Student: The target is an archaeal glutaredoxin: MYNPVTAHDTAMAEIDLYDRPDCPYSKRVRRVLDVLSVDYEETIVPSDKDDRDELESLTGQRGVPVIIDDNHPNGLSGSGDIADYIKTNYE

The starting design is an antibody Fv: VH: QVHLEESGGGLVKPGGSLRLSCVASGFTFSSSRMSWIRQAPGKGLEWLSYIRGSGTATSNADSMKGRFTISRDNARSSLYLQVHSLRVEDTAVYYCARYPSYKGKPTNALEHWGQGTLVTVSS VL: QSALTQPPSASGTPGQRVTISCSGSSSKIFLQPVHWYQQLPGTAPKLLIYSNDERPSGVPDRFSGSRSGTSASLAISGLRSEDEADYYCAAKNFPTRTGVFGTGTKVTVL

The predicted pose of the binder on its target:
Amino acid sequence: MYNPVTAHDTAMAEIDLYDRPDCPYSKRVRRVLDVLSVDYEETIVPSDKDDRDELESLTGQRGVPVIIDDNHPNGLSGSGDIADYIKTNYE
Amino acid sequence: QVHLEESGGGLVKPGGSLRLSCVASGFTFSSSRMSWIRQAPGKGLEWLSYIRGSGTATSNADSMKGRFTISRDNARSSLYLQVHSLRVEDTAVYYCARYPSYKGKPTNALEHWGQGTLVTVSS
Amino acid sequence: QSALTQPPSASGTPGQRVTISCSGSSSKIFLQPVHWYQQLPGTAPKLLIYSNDERPSGVPDRFSGSRSGTSASLAISGLRSEDEADYYCAAKNFPTRTGVFGTGTKVTVL
């Protein structure tokens, strides 16, 4: 049985998720993380994008959802891209 | 069954250095985020630092002011805090603490704590 | 500048309800979940409430947490002498992953 075990180590599954509870794109990402039982730490951002200076400083943009992990130290944005990335690199 | 045990405290003169250790058992250490917290005598809790399970990312409180360095050795199930240029105000009990690592149910609360190690900086 | 302010003390007689507030200096601090810790005299802190209102296994249901607006609250109902301790709220600062503890509240059972 071949298994090129990669980022499935629990230590590498430490994902930082920046999101909002009322954002449907964020809900999609949370659902994927929950279904795949991937550990993450959620940080809720202000509802007004103008109040997200700190997120922009960290990730270069103000939108959510965005994740940070070892492979994306400055963030990966877009719920579709995030979902595909998690499915490919985490289980 | 989770156990965290700090060591390396003691009496030190101002300007001195210590390395605090925290030996862990009863859980998968390499998958757990960890923090150091201190408490000066008669005072409240002060969060100092945070480290990911892999050790690749850390966060530090402003109070560390570049004098404290968190690290880990996952092969030895050990967490460290290197403290430099100690001052009398660094006198405190130093705790290590563990965040839960529970897939699908994230939390950033400090679930398990050691009993602490006392650092006394006497001028 | 993130600070969580608690009253320095609270007291009650056995059986009463005691409530401890936790107020942030910035509305951004309360975007994140609030946790509560109990510290009995001479011991390490113990997680009492996490994620605003959740109890870890083994914590009696007479301890409850809530959050409303710019404050969080811990309530102890049916106060007992063994509840005499220091209580701390805590939250993570957005976006830096840093944490902050409240100033602490000493609960005295009269």

How does it sit?

Tutor: Every structure and binding effect here is computed rather than measured. Numbering is sequential along each chain; binder residues are marked VH or VL, and the others are the target's.

The Fv covers an acidic face. VH Arg33 and VL Lys92 form salt bridges with Glu41, VH Arg52 with Asp16 and Asp70, VL Arg97 with Asp16, and VL Lys28 with Glu54. CDR-H3 runs along target residues 37 to 41, while VL Phe94 rests against Tyr18, Thr43, Val45, Pro46 and Glu54. This is our first template, the best design so far, on which each trial builds.

Student: Would ordering VH P106W give me a better binder?

Tutor: Yes, a better one is predicted, and it becomes the template. Proline only touches Tyr40. Tryptophan also covers Glu41 and makes a backbone hydrogen bond with Tyr40, plausibly using the amide hydrogen that proline lacks. VH Arg33 gains salt bridges to Glu14 and Asp16.

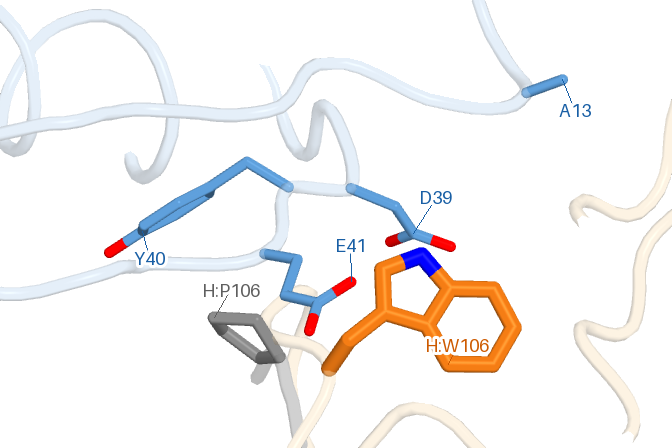
VH P106W, with the old side chain gray, the new one orange, and target Ala13, Asp39, Tyr40 and Glu41 blue. These views use one predicted model apiece and draw its polar contacts as dashes; only those that persist from model to model count as bonds in the text.

Student: How does VH E111D change binding?

Tutor: It erodes predicted binding. Neither acid holds a steady target contact. VL Leu31 loses touch with Ile44, but the contacts offer no clear explanation.

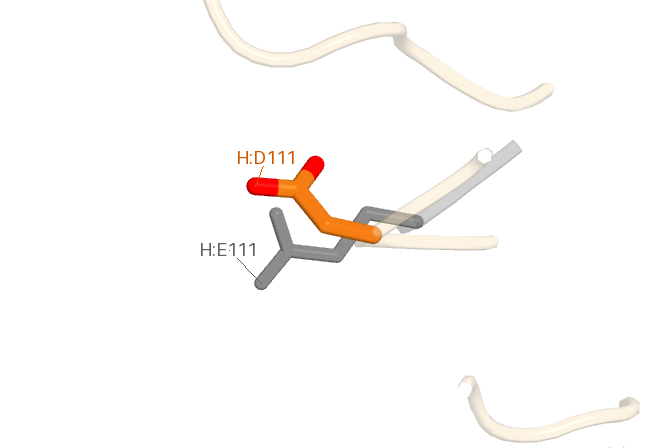
VH E111D, with no target residue near enough to draw.

Student: Would VH R52G + VH T56P + VL L31F bind weaker or stronger than the template?

Tutor: Far weaker, by prediction, with no reliable pose. Glycine cannot keep the arginine's bridges to Asp16 and Asp70, and proline lacks threonine's hydroxyl for bonding to Asp70. These are likely costs, though no edit is isolated.

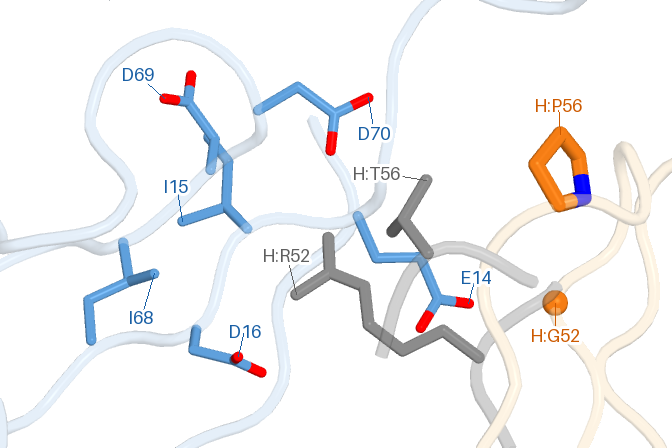
VH R52G + VH T56P near target Glu14, Asp16 and Asp70.

Student: Does VL L31Y give better affinity?

Tutor: No, poorer predicted affinity. Leucine lies against Ile44, Val45 and Pro46, whereas tyrosine misses Val45. VL Lys28 and VL Gln32 also lose contacts, suggesting that the larger ring unsettles CDR-L1.

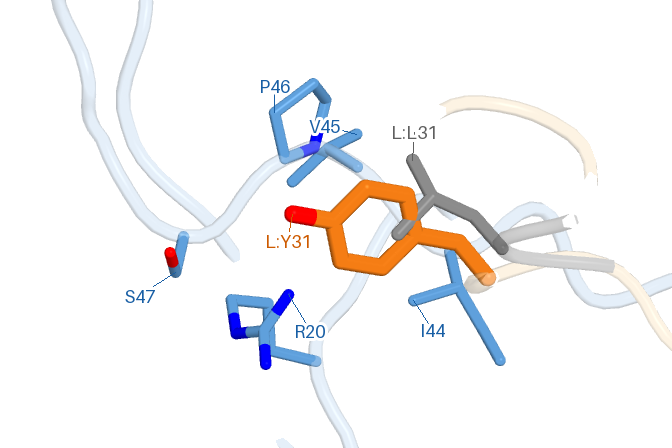
VL L31Y near target Ile44, Val45 and Pro46.

Student: Would VL F94M give me a better binder?

Tutor: No, a far worse one is expected. Methionine keeps Thr43 and Glu54 but loses Tyr18, Val45 and Pro46, and the pose shifts. In this template, the broad ring seems to seat CDR-L3 better than a flexible chain does.

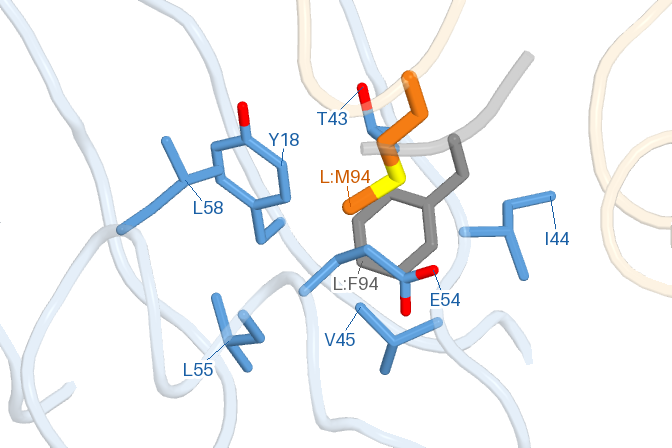
VL F94M near target Tyr18, Thr43, Val45 and Glu54.

Student: What does VH R52K + VH S54N + VL Q32E do to binding?

Tutor: It sharply erodes predicted binding, leaving the pose uncertain. Lysine may not span Asp16 and Asp70 as arginine does. Glutamate also brings negative charge to an acidic face, where glutamine bonds to the Ile44 backbone. Any of the three edits could contribute.

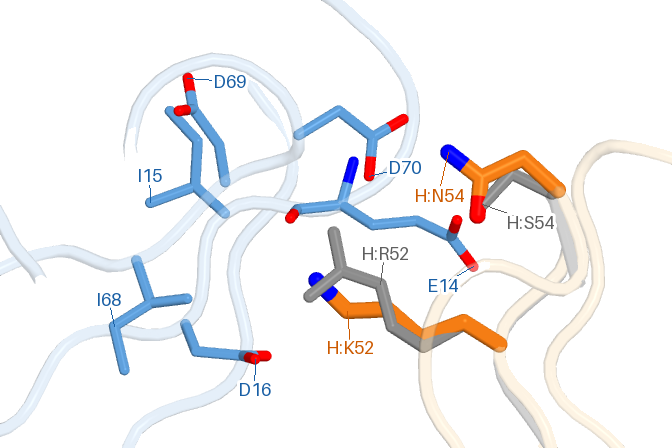
VH R52K + VH S54N laid onto the template's pose, near target Glu14, Asp16 and Asp70.

Student: Would VH G53R + VH W106V bind weaker or stronger?

Tutor: Probably neither; they are modelled as roughly equal, so the template stays. Arginine adds salt bridges to Glu14 and Asp39. Valine keeps the backbone bond to Tyr40 but no longer presses against it, and bridges to Asp16 and Asp70 vanish elsewhere. Gains and losses may cancel.

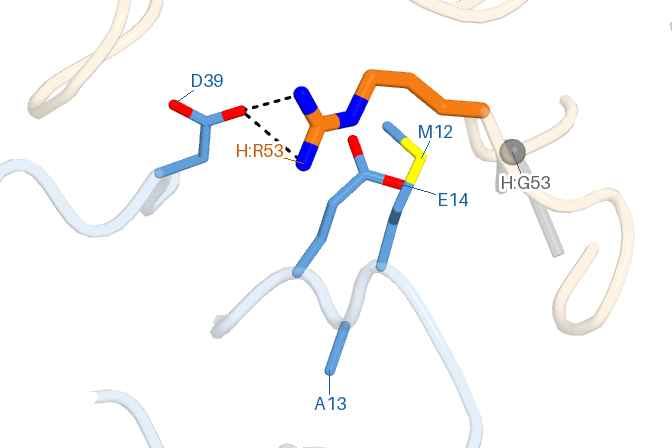
VH G53R near target Glu14 and Asp39.

Student: Does VH T56S + VH G104D improve affinity?

Tutor: No, computed affinity is poorer. Serine keeps threonine's hydrogen bond to Asp70 but loses its packing. Aspartate finds no steady partner where glycine grazes residues 38 to 40, and Asp39 may repel it. VH Arg33 also loses its bridges to Glu14 and Asp16.

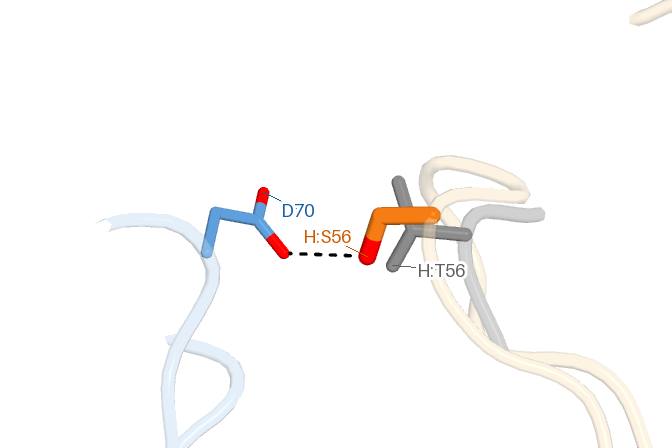
VH T56S beside target Asp70.

Student: Would ordering VL K92S + VL F94R get me a better binder?

Tutor: No, the prediction is far worse, without a dependable pose. Serine cannot replace the lysine's salt bridge to Glu41, and arginine puts a charge where the ring meets Tyr18 and Val45. Either could undermine CDR-L3.

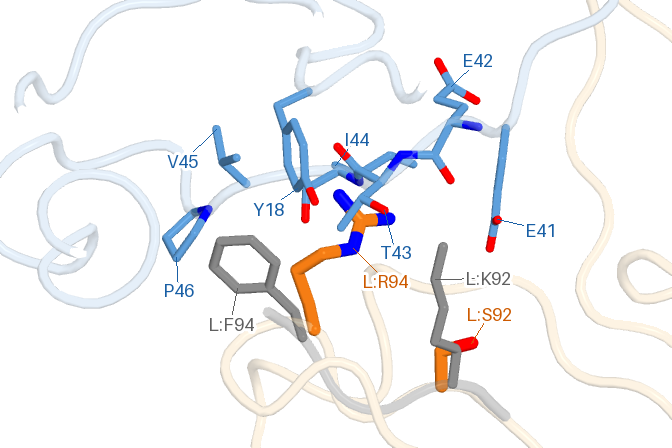
VL K92S + VL F94R laid onto the template's pose, near target Tyr18, Glu41, Thr43 and Val45.

Student: Briefly, how does VH G53H + VH K105Y + VL F94H change binding?

Tutor: It greatly erodes modelled binding, and no convincing pose emerges. Tyrosine gives up the charge that pairs with Glu42, and histidine offers the Tyr18 patch a smaller, more polar ring. The edits' separate effects are unknown.

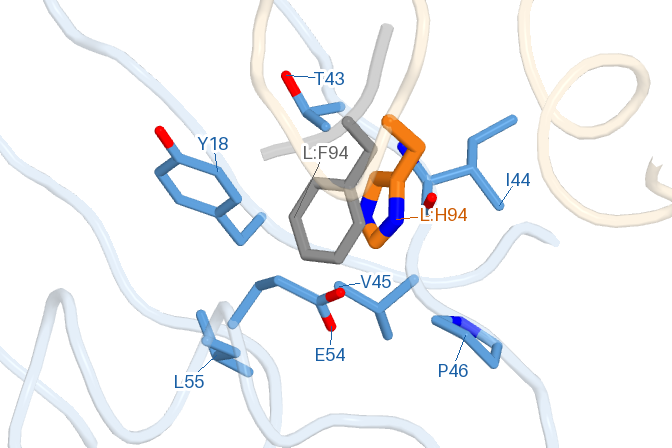
VL F94H laid onto the template's pose, near target Tyr18, Val45 and Glu54.

Student: Would VH Y99R + VH G104N bind weaker or stronger?

Tutor: Stronger, the prediction says, and both edits join the template. Arginine bridges to Asp39, where tyrosine has no steady contact. Asparagine turns glycine's glancing touch into hydrogen bonds with Asp34 and the backbones of Val38 and Tyr40. Both seem suited to an acidic edge with available backbone, so neither gets sole credit.

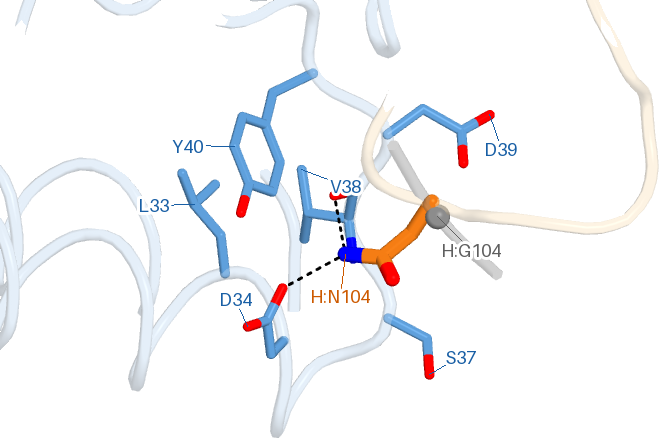
VH G104N near target Asp34, Ser37, Val38 and Tyr40.

Student: Does VH N108R give better affinity than the template has?

Tutor: No, far poorer predicted affinity. Asparagine only brushes Glu41, and arginine forms a salt bridge with it. However, VH Asn104 loses its bond to Val38, and VH Trp106 its contacts with Glu41 and Glu42. The long side chain may crowd a site already served by other basic residues.

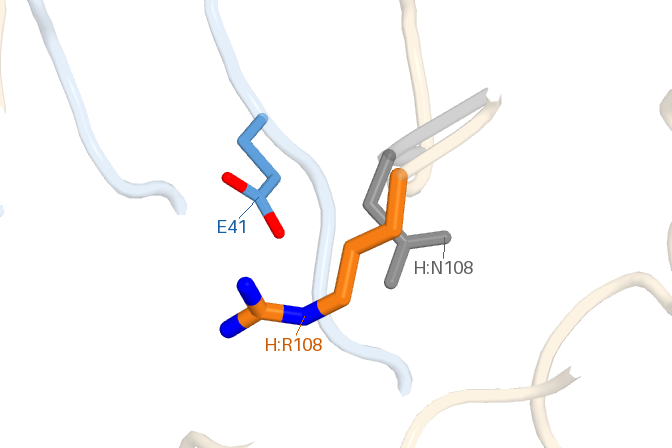
VH N108R beside target Glu41.

Student: Would VH S31F + VH R33Y + VH S54P be a better binder to order?

Tutor: No, it is predicted to be far worse. Phenylalanine and proline both reach Met12, but tyrosine forfeits the arginine's bridges to Glu14, Asp16 and Glu41, and the bond from VH Ser54 to Asp70 goes too. The new packing apparently cannot repay those losses.

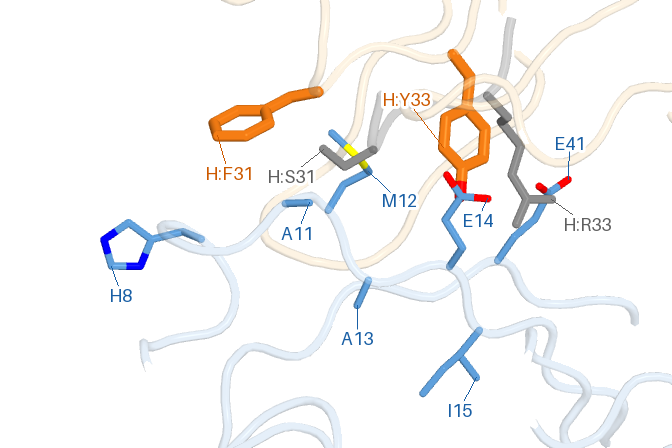
VH S31F + VH R33Y near target Met12, Glu14 and Glu41.

Student: How does VH G53L + VH S101K + VL S27R affect binding?

Tutor: It boosts predicted binding, and all three enter the template. Leucine keeps glycine's backbone bond to Glu14 and adds packing there. Lysine replaces a serine with no steady contact and pairs with Asp39, while VH Arg99 switches to Glu41. VL Arg27 has no lasting partner, so the contacts point toward the VH edits without proving it.

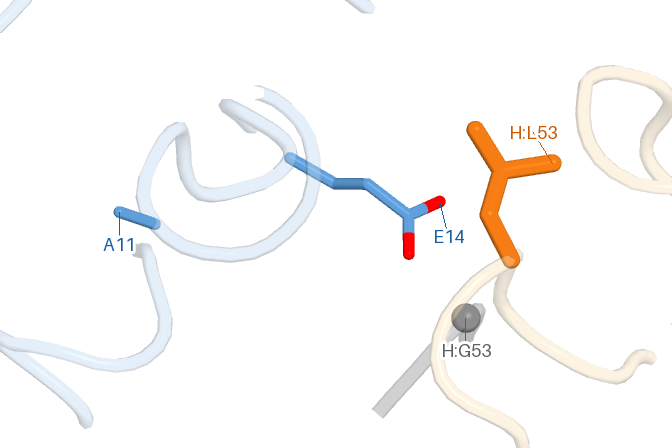
VH G53L near target Ala11 and Glu14.

Student: Would VL E54Q bind weaker or stronger?

Tutor: Probably neither; predicted binding is roughly equal, and the template stays. This CDR-L2 position makes no steady target contact with either side chain.

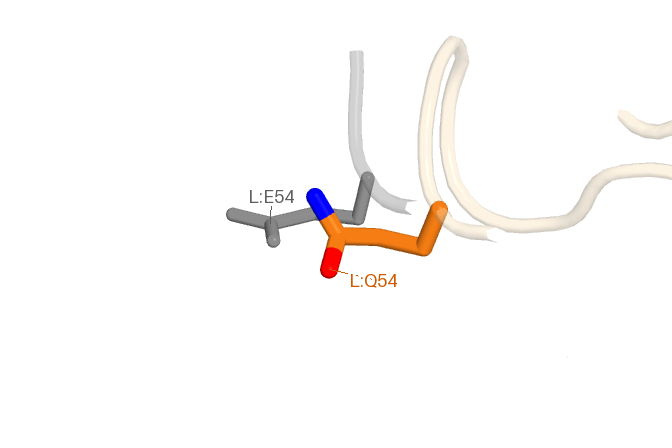
VL E54Q, with no target residue close enough to show.

Student: Does VL F94M + VL P95V + VL R97L improve affinity?

Tutor: No, computed affinity is about equal, so the edits are not kept. Methionine loses Val45 and Leu55 but this time retains Tyr18. Valine touches Glu54 as proline does, and leucine meets Asp16 without the arginine's salt bridge. The earlier cost of methionine seems to depend on context, perhaps its neighbors or the added VH contacts.

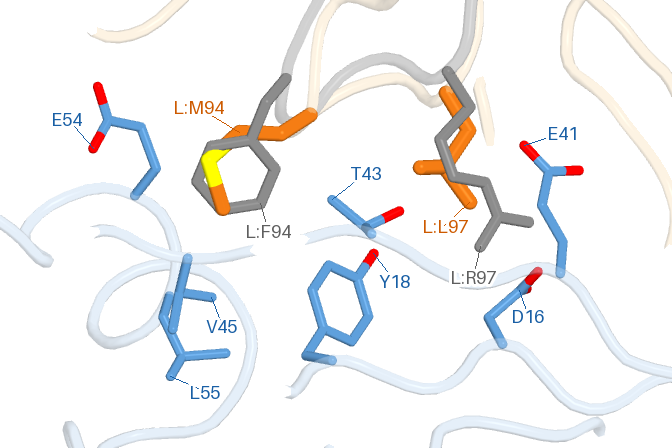
VL F94M + VL R97L near target Asp16, Tyr18, Thr43 and Glu54.

Student: Would VH L53T + VH N104G + VH K105R give me a better binder?

Tutor: No, a worse one is expected. Threonine adds a hydrogen bond to Glu14, and arginine keeps the Glu42 bridge while adding one to Asp34. But glycine gives up the asparagine's bonds to Leu33, Asp34, Val38 and Tyr40, which probably outweighs those gains.

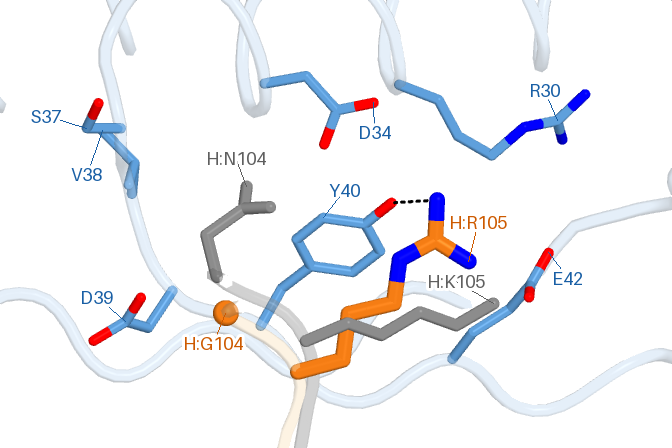
VH N104G + VH K105R near target Asp34, Val38, Tyr40 and Glu42.

Student: How does VH R52F + VH K105L + VL R97F change binding?

Tutor: It erodes predicted binding. VH Phe52 hardly reaches Glu14, VH Leu105 lies against Tyr40 and Glu41, and VL Phe97 finds Tyr18 and Leu58. These contacts seem a poor trade for salt bridges to Glu14, Asp16 and Glu42.

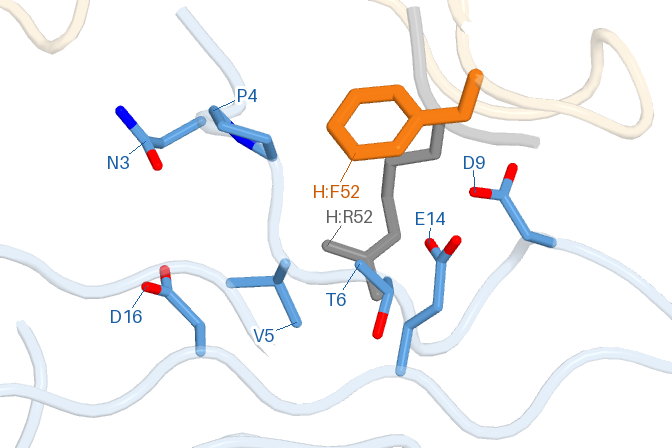
VH R52F near target Asp9, Glu14 and Asp16.

Student: Which design is best overall?

Tutor: The one carrying VH G53L + VH Y99R + VH S101K + VH G104N + VH P106W + VL S27R. It is predicted to bind far better than the start, with a confidently modelled interface.

Its sequence is: VH: QVHLEESGGGLVKPGGSLRLSCVASGFTFSSSRMSWIRQAPGKGLEWLSYIRLSGTATSNADSMKGRFTISRDNARSSLYLQVHSLRVEDTAVYYCARRPKYKNKWTNALEHWGQGTLVTVSS VL: QSALTQPPSASGTPGQRVTISCSGSSRKIFLQPVHWYQQLPGTAPKLLIYSNDERPSGVPDRFSGSRSGTSASLAISGLRSEDEADYYCAAKNFPTRTGVFGTGTKVTVL

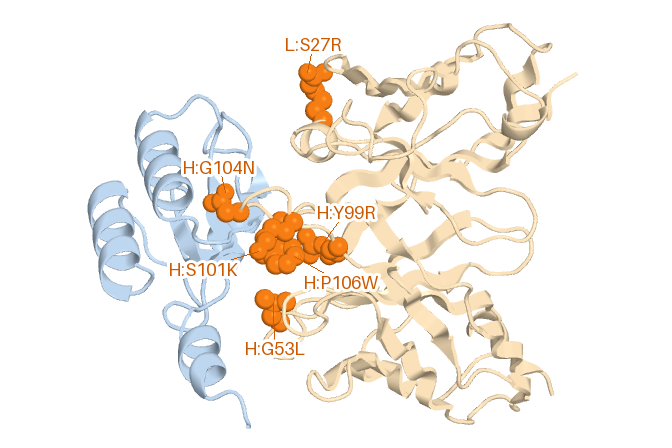
The final complex, with the target pale blue, the binder pale orange, and side chains that differ from the start as orange spheres.

Student: What does this target want from a binder?

Tutor: The predictions favor basic side chains placed against its acids: VH Arg33 and VH Arg52 around Glu14 and Asp16, VH Arg99 and VL Lys92 at Glu41, VH Lys101 at Asp39, and VH Lys105 at Glu42. They also favor a CDR-H3 that bonds to the backbone around Tyr40, with a neutral amide at VH 104 and a large aromatic at VH 106. For the patch around Val45, they favor leucine at VL 31 and phenylalanine at VL 94, although methionine is tolerated there in one combination.

They argue against stripping the VH arginines, adding acids at the interface, putting tyrosine at VL 31, or forcing another arginine toward Glu41 from VH 108. Much of this rests on combined edits, and a new salt bridge can come with worse predicted binding when neighboring contacts are lost.